The target is an XRE family transcriptional regulator from Burkholderiaceae.

Target sequence: MDVFGERLKSERSRLGLNQAEFAALGGVKQHAQFQYEKGMRRPNSDYLSAITAAGVDAYYLLTGEKASRLENEDEQRVVAGLRELDAGKRAALLTLIEAFTDLPQQ

Starting nanobody, numbered sequentially along the chain: EVQLLESGGGLVQPGGSLRLSCAASGRTSSLNMMGWFRQAPGKGREFVATIILAIDKTYYGDSVKGRFTISRDNSKNTAYLQMNSLRAEDTAVYYCAAAEQISENRINPESYDYWGQGTQVTVSS

The predicted pose of the binder on its target:
């Protein structure tokens, strides 16, 4: 089971788009989108940047946590949790986030 | 930053037609949705139509479906609203709206990042 591919399909469904339409947002053809959702192929950073700019929840794709599940109470708990992290752990988390968002475009 | 400028409003008789235009300027390459809302006196902003610029997918409010058509020019800097078979209840200030991100909540004004100042449409005999 491909967790990333299932999250990608979930985001496409949330936005109300079929595979051909969503693929166009990512600059790829429908067959590539099918392969990404089935875990048969991984998208590159250009695709990920494009769909994130179009409104895909990159945090959910990477972590499994949705923004809608972080209602005001849950958002407060997440922020409180981050505040409890020491500087080293917080820096490591931010570095991971930057690595996924700063992937080179080639 | 993106600025939106509406044009094409005016006075028209029932059954008539009007075409609204919305010109976007500034960092327009960041836009993914453009659309129209309207506000009659004493009411909230009502969703009229929106278009996803990259794929030309359109959505319409139930009260205008079949009568209004949203489109865009090839540069994706201008959105148009063709309003046909106009009725008295279509009288409102029409606002252009644009968003950087596509949203499942496209009928909610809060999903849009940029707004024009509005253009008056009056349908009166």
């Amino acid at each position: 089971m491909d967790v990333f591919g299932e999250r990608l399909k979930s985001e496409r469904s949330r936005l109300g788009l079929n595979q051909a339409e969503f693929a166009a947002l990512g600059g790829v053809k429908q067959h590539a989108q099918f392969q990404y959702e089935k875990g048969m192929r991984r998208p590159n950073s250009d695709y990920l940047s494009a769909i994130t700019a179009a409104g895909v929840d990159a945090y959910y794709l990477l972590t499994g946590e949705k923004a809608s599940r972080l209602e005001n109470e849950d958002e407060q708990r997440v922020v409180a949790g981050l505040r409890e992290l020491d500087a080293g752990k917080r820096a490591a988390l931010l570095t991971l986030i930057e690595a996924f968002t700063d992937l080179p475009q080639q | 930053e993106v600025q939106l400028l509406e044009s094409g409003g005016g006075l028209v008789q029932p059954g008539g037609s009007l075409r609204l235009s919305c010109a976007a300027s500034g960092r327009t390459s960041s836009l993914n949705m453009m659309g129209w809302f309207r506000q009659a006196p004493g009411k909230g902003r009502e969703f009229v139509a929106t278009i996803i610029l990259a794929i030309d997918k359109t959505y319409y409010g139930d009260s205008v479906k079949g009568r209004f058509t949203i489109s865009r020019d090839n540069s994706k800097n201008t959105a148009y609203l063709q309003m046909n078979s106009l009725r008295a209840e279509d009288t409102a200030v029409y606002y252009c709206a644009a968003a950087e991100q596509i949203s499942e909540n496209r009928i909610n004004p809060e999903s849009y990042d940029y707004w024009g100042q509005g253009t008056q449409v009056t349908v009166s005999s």

All structures and outcomes here come from computation, and none reflects a measured affinity.

Candidate 1 makes the binder swaps Y59->F in CDR2 and E100->K and E104->A in CDR3, and ranks about level with the starting design, which remains the reference. A104 still lies against target R14 but cannot form the salt bridge that E104 made. Positions 59 and 100 only graze the target before and after. The salt bridge may be dispensable here, unless the other swaps offset its loss.

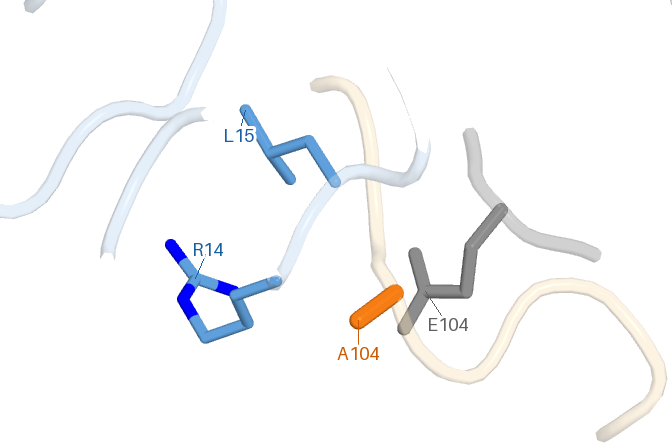
E104->A beside target R14 and L15, with the old side chain gray, the new one orange and target residues blue. These views use one predicted model apiece and draw its polar contacts as dashes; the description keeps to bonds found in a majority of the models.

Candidate 2, N32->H in CDR1, is computed to be favorable and becomes the reference. N32 rested against target A54, whereas H32 covers both A53 and A54. The broader ring probably makes a better lid for these small, nonpolar helix residues.

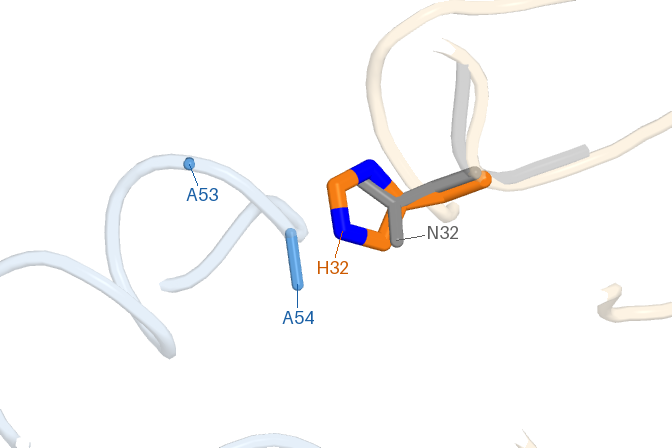
N32->H with target A53 and A54.

Candidate 3 combines A54->G in the binder's CDR2 with S103->K and E104->R in CDR3. Computed binding goes down, and the swaps are dropped. Positions 54 and 103 lose their light contacts with target L25 and L15, respectively. R104 stays against target R14, turning an attractive charge pair into a potentially repulsive one. Binder I55 gains contact with target L25, but binder K57 loses its hydrogen bond to the target G16 backbone.

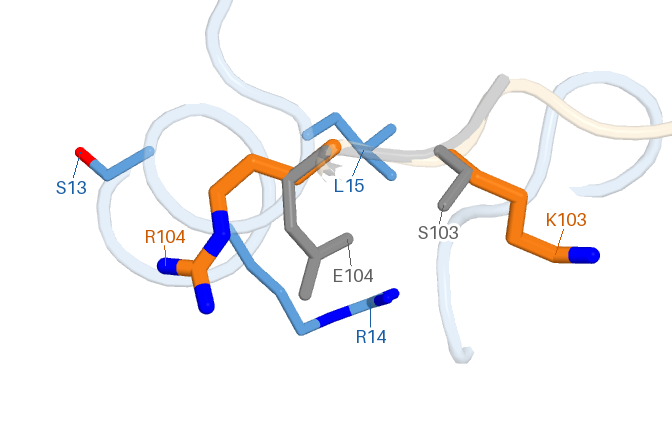
E104->R and S103->K near target S13, R14 and L15, with the old binder laid onto the new pose.

Candidate 4 carries binder swaps A54->L, K57->G and I102->Y, and ranks far lower, so the reference stands. The complex cannot be placed reliably, leaving its contacts unknown. In the reference, K57 in CDR2 forms a salt bridge with target E21, while I102 in CDR3 meets target L25 and shares a backbone hydrogen bond with target A54. Removing the lysine and crowding the isoleucine's site are both plausible costs.

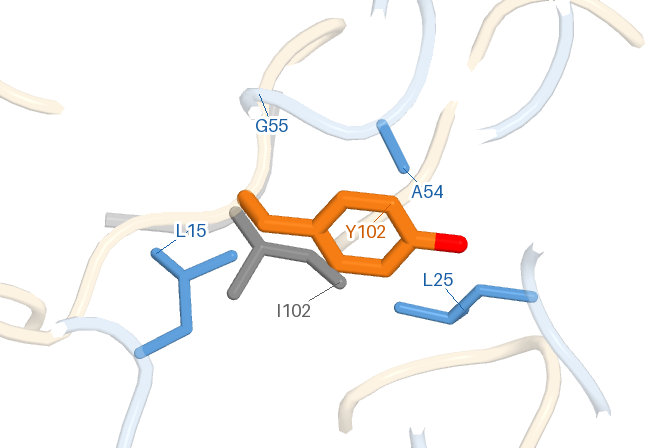
I102->Y among target L15, L25, A54 and G55, with the variant laid onto the earlier design's pose.

With binder swaps A54->P, Q101->R and I107->G in candidate 5, computed binding goes up, and all three enter the reference. In CDR3, R101 keeps the glutamine's hydrogen bond to the target T52 backbone and adds one to the G55 backbone, though it gives up packing against target A54. Arginine's long reach and multiple donors suit exposed carbonyls. Binder I55 now also meets target L17, and I102 packs against target L15 and A54. P54 only brushes target L25 and G107 has no lasting contact, but either could contribute by reshaping its loop.

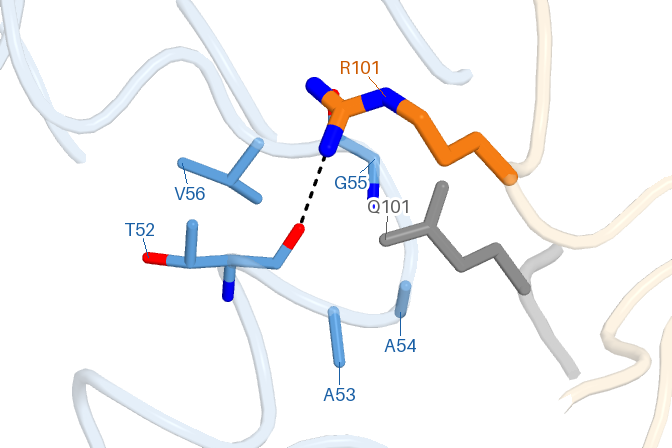
Q101->R with target residues T52 through V56.

Candidate 6 has D113->N in CDR3, and computed binding is essentially unchanged. Neither side chain holds a contact with the target, which fits the indifference to this charge. The reference keeps D113.

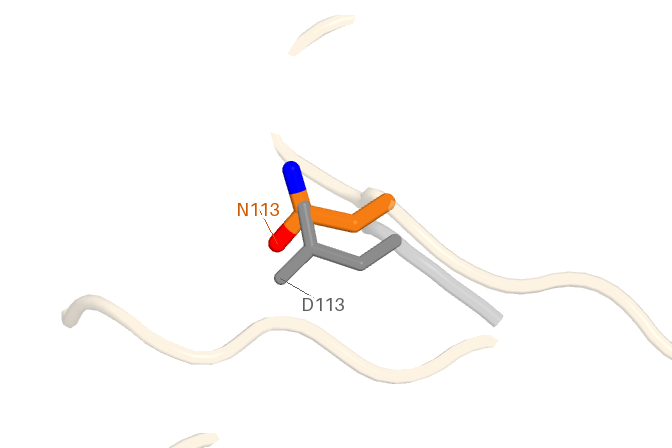
D113->N, with no target residue near enough to draw.

Candidate 7 alters CDR3 with I102->F, R106->S and N108->Y. It is computed to be strongly unfavorable and is discarded. No dependable pose emerges. In the reference, I102 nestles among target L15, L25 and A54, R106 donates a hydrogen bond to the target L15 backbone, and N108 is unengaged. A phenyl ring may fit poorly despite being hydrophobic, and serine may be too short to replace the arginine.

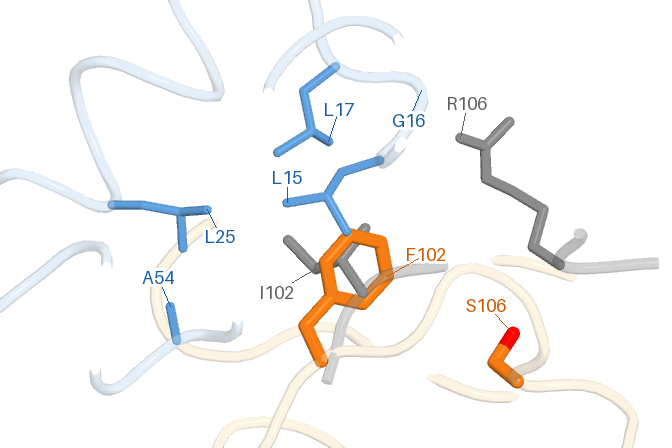
I102->F and R106->S with target L15, G16, L17, L25 and A54.

Candidate 8, with I55->V, R101->Q and E104->V, ranks lower and is not kept. In CDR2, the smaller V55 retains target E21 but loses L17 and L25. Q101 lies against target A54 and G55 without the arginine's hydrogen bonds. V104 touches target R14 and L15 but has no salt bridge, and binder I102 loses its packing against target A54. Both polar and nonpolar losses could contribute.

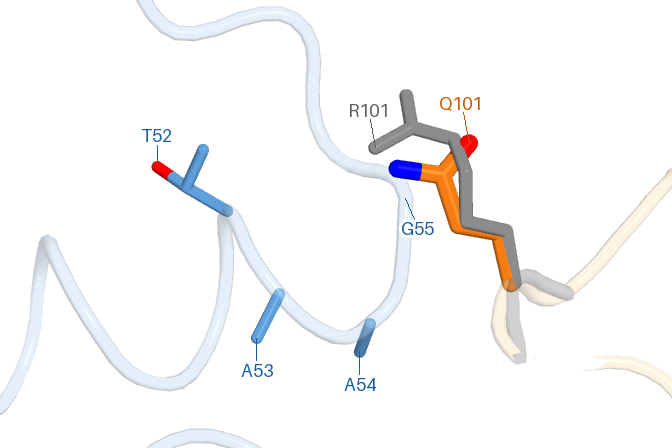
R101->Q near target T52 through G55, with the old binder laid onto the new pose.

For candidate 9, the swaps are S103->T, E104->D and R106->Y, and computed binding goes down. T103 skims target L15 as serine did. In this model D104 hardly reaches target R14, Y106 loses the hydrogen bond to the target L15 backbone, and I102 no longer packs against target A54. CDR3 seems to loosen, though no single swap can be blamed. The reference is unchanged.

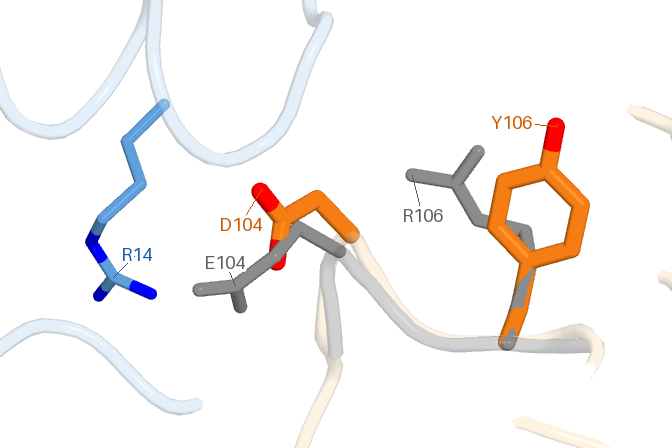
E104->D and R106->Y near target R14, with the old binder laid onto the new pose.

Candidate 10 brings Y59->Q, I102->T and R106->K, a set that is computed to be unfavorable and is dropped. T102 preserves the backbone bond to target A54 and contact with L15, but loses the packing against L25 and A54. K106 still bonds to the target L15 backbone, while Q59 makes no lasting contact. Binder I55 loses target L17, and R101 trades its bond to target T52 for one to V56. The reduced nonpolar surface at 102 is a likely contributor.

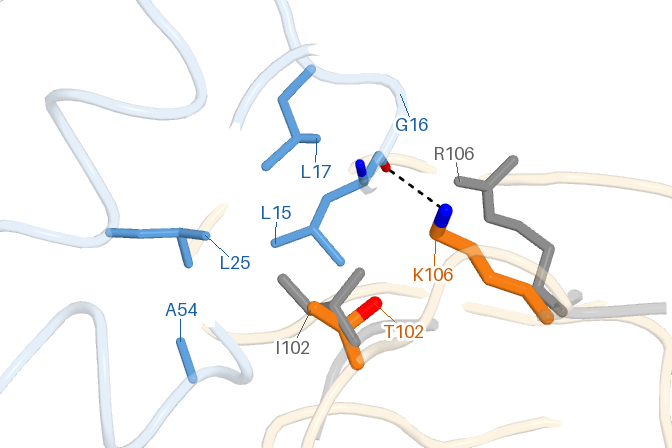
I102->T and R106->K with target L15, G16, L17, L25 and A54.

Candidate 11, Y59->W, ranks about the same, so Y59 stays. The larger ring skirts target L15, G16 and L17 just as tyrosine does, apparently finding nothing more to fill. Binder K57 loses its hydrogen bond to target G16 with no evident net cost.

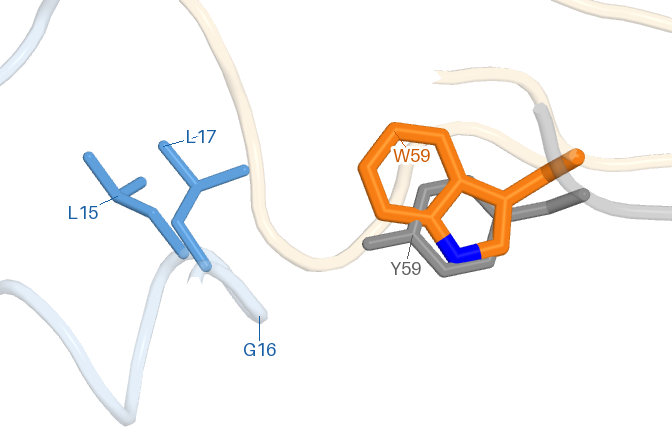
Y59->W beside target L15, G16 and L17.

Candidate 12 joins S30->T in CDR1 with Y59->E and E104->D. It ranks higher and becomes the reference. D104 keeps the salt bridge to target R14, so aspartate can reach in this setting, unlike in candidate 9. Position 30 remains unengaged, and E59 gives up the tyrosine's faint contacts. Binder K57 gains packing against target L17 but loses its bond to G16, while I55 loses target L17 and I102 loses target L15. These contacts do not explain the improvement.

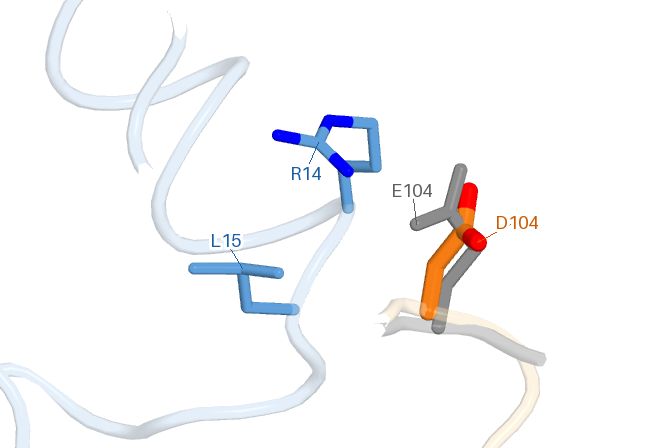
E104->D with target R14 and L15.

Candidate 13 introduces I102->T, S103->T and R106->L, and computed binding goes down sharply. The swaps are discarded, and the pose is too uncertain to read. Threonine offers less nonpolar surface to target L25 and A54, and a leucine side chain cannot donate a hydrogen bond to target L15. Candidate 10 also had T102 but kept a donor at 106 and fell less, hinting that the donor matters, though other residues differ too.

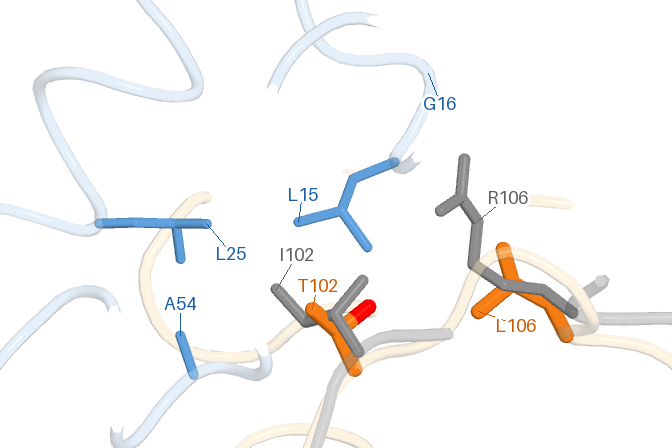
I102->T and R106->L with target L15, G16, L25 and A54.

Candidate 14, E100->V, is computed to be roughly neutral and is not adopted. Both side chains only graze target A53, suggesting that chemistry at this edge of the interface matters little.

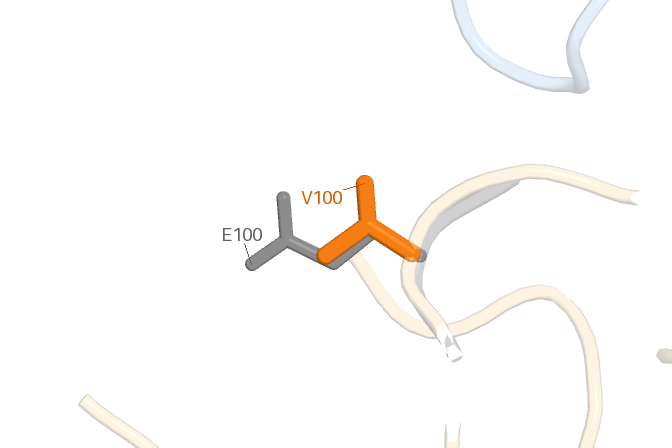
E100->V, with no target residue close enough to show.

Candidate 15 makes the conservative swaps L53->V, K57->R and R106->K. It ranks lower, and the reference holds. Position 53 in CDR2 still brushes target L25. R57 keeps the salt bridge to target E21 and exchanges packing against L17 for a bond to the G16 backbone, and K106 keeps the bond to target L15. Binder I55 and I102 even regain target L17 and L15, respectively, so the contacts offer no clear reason for the decline.

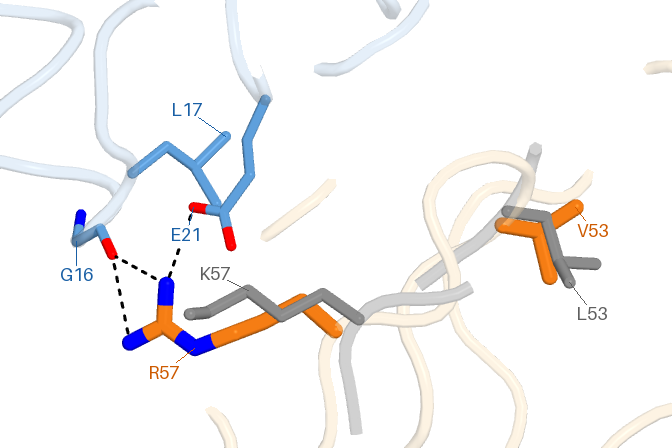
K57->R and L53->V with target G16, L17 and E21.

Candidate 16, carrying K57->Y, R101->A and I102->R, is computed to be highly unfavorable and is set aside. It yields no trustworthy pose. The swaps remove the charge that pairs with target E21 and the donor to the target T52 backbone, and put a charge where isoleucine met target L25 and A54. Any of these could be costly.

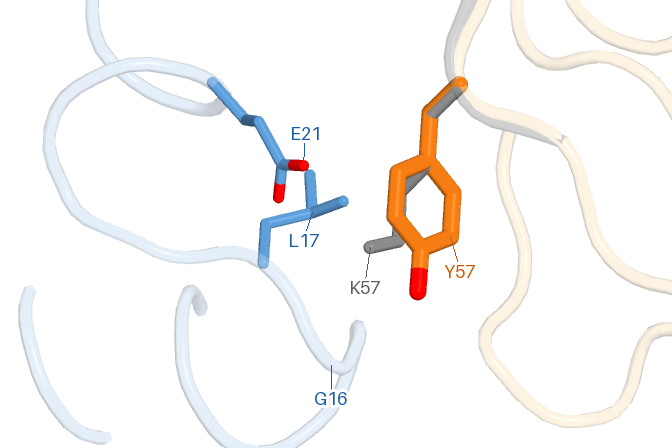
K57->Y near target G16, L17 and E21, with the variant laid onto the earlier design's pose.

The best design overall is candidate 12, which carries binder swaps S30->T, N32->H, A54->P, Y59->E, Q101->R, E104->D and I107->G. It ranks far higher than the start, and its interface is predicted with moderate confidence.

Final sequence: EVQLLESGGGLVQPGGSLRLSCAASGRTSTLHMMGWFRQAPGKGREFVATIILPIDKTEYGDSVKGRFTISRDNSKNTAYLQMNSLRAEDTAVYYCAAAERISDNRGNPESYDYWGQGTQVTVSS

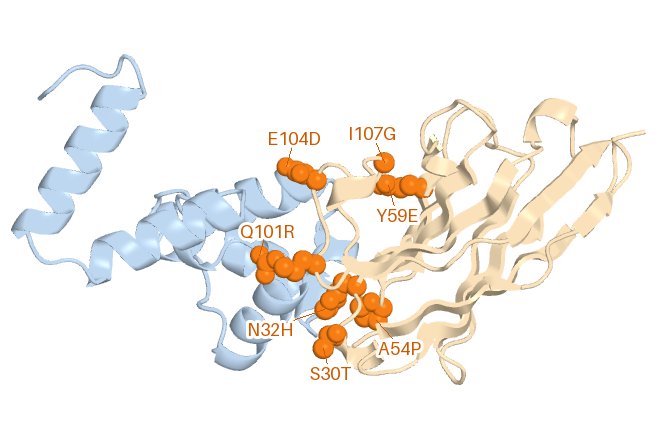
The whole final complex, with the target pale blue, the binder pale orange and side chains that differ from the start as orange spheres.

Against this target, the predictions favor a nonpolar center with polar contacts around it. Binder I102 supplies a branched aliphatic side chain against target L25 and A54, plus a backbone hydrogen bond to A54. I55 covers target E21, A24 and L25. H32, the only gain traced to a single swap, lays a ring over target A53 and A54. Around these, the favored design pairs K57 with target E21 and an acidic residue at 104 with target R14, although one candidate lost the latter bridge without a net penalty. The long donors R101 and R106 reach the target backbone at T52 and L15.

Binder positions 59, 100 and 113 tolerate the single swaps tried. The predictions argue against aromatic, polar or charged replacements for I102, a smaller residue at 55, a positive charge at 104, and replacing K57, R101 or R106. Each of these warnings rests on swaps made in combination, and the most consistent is to preserve I102.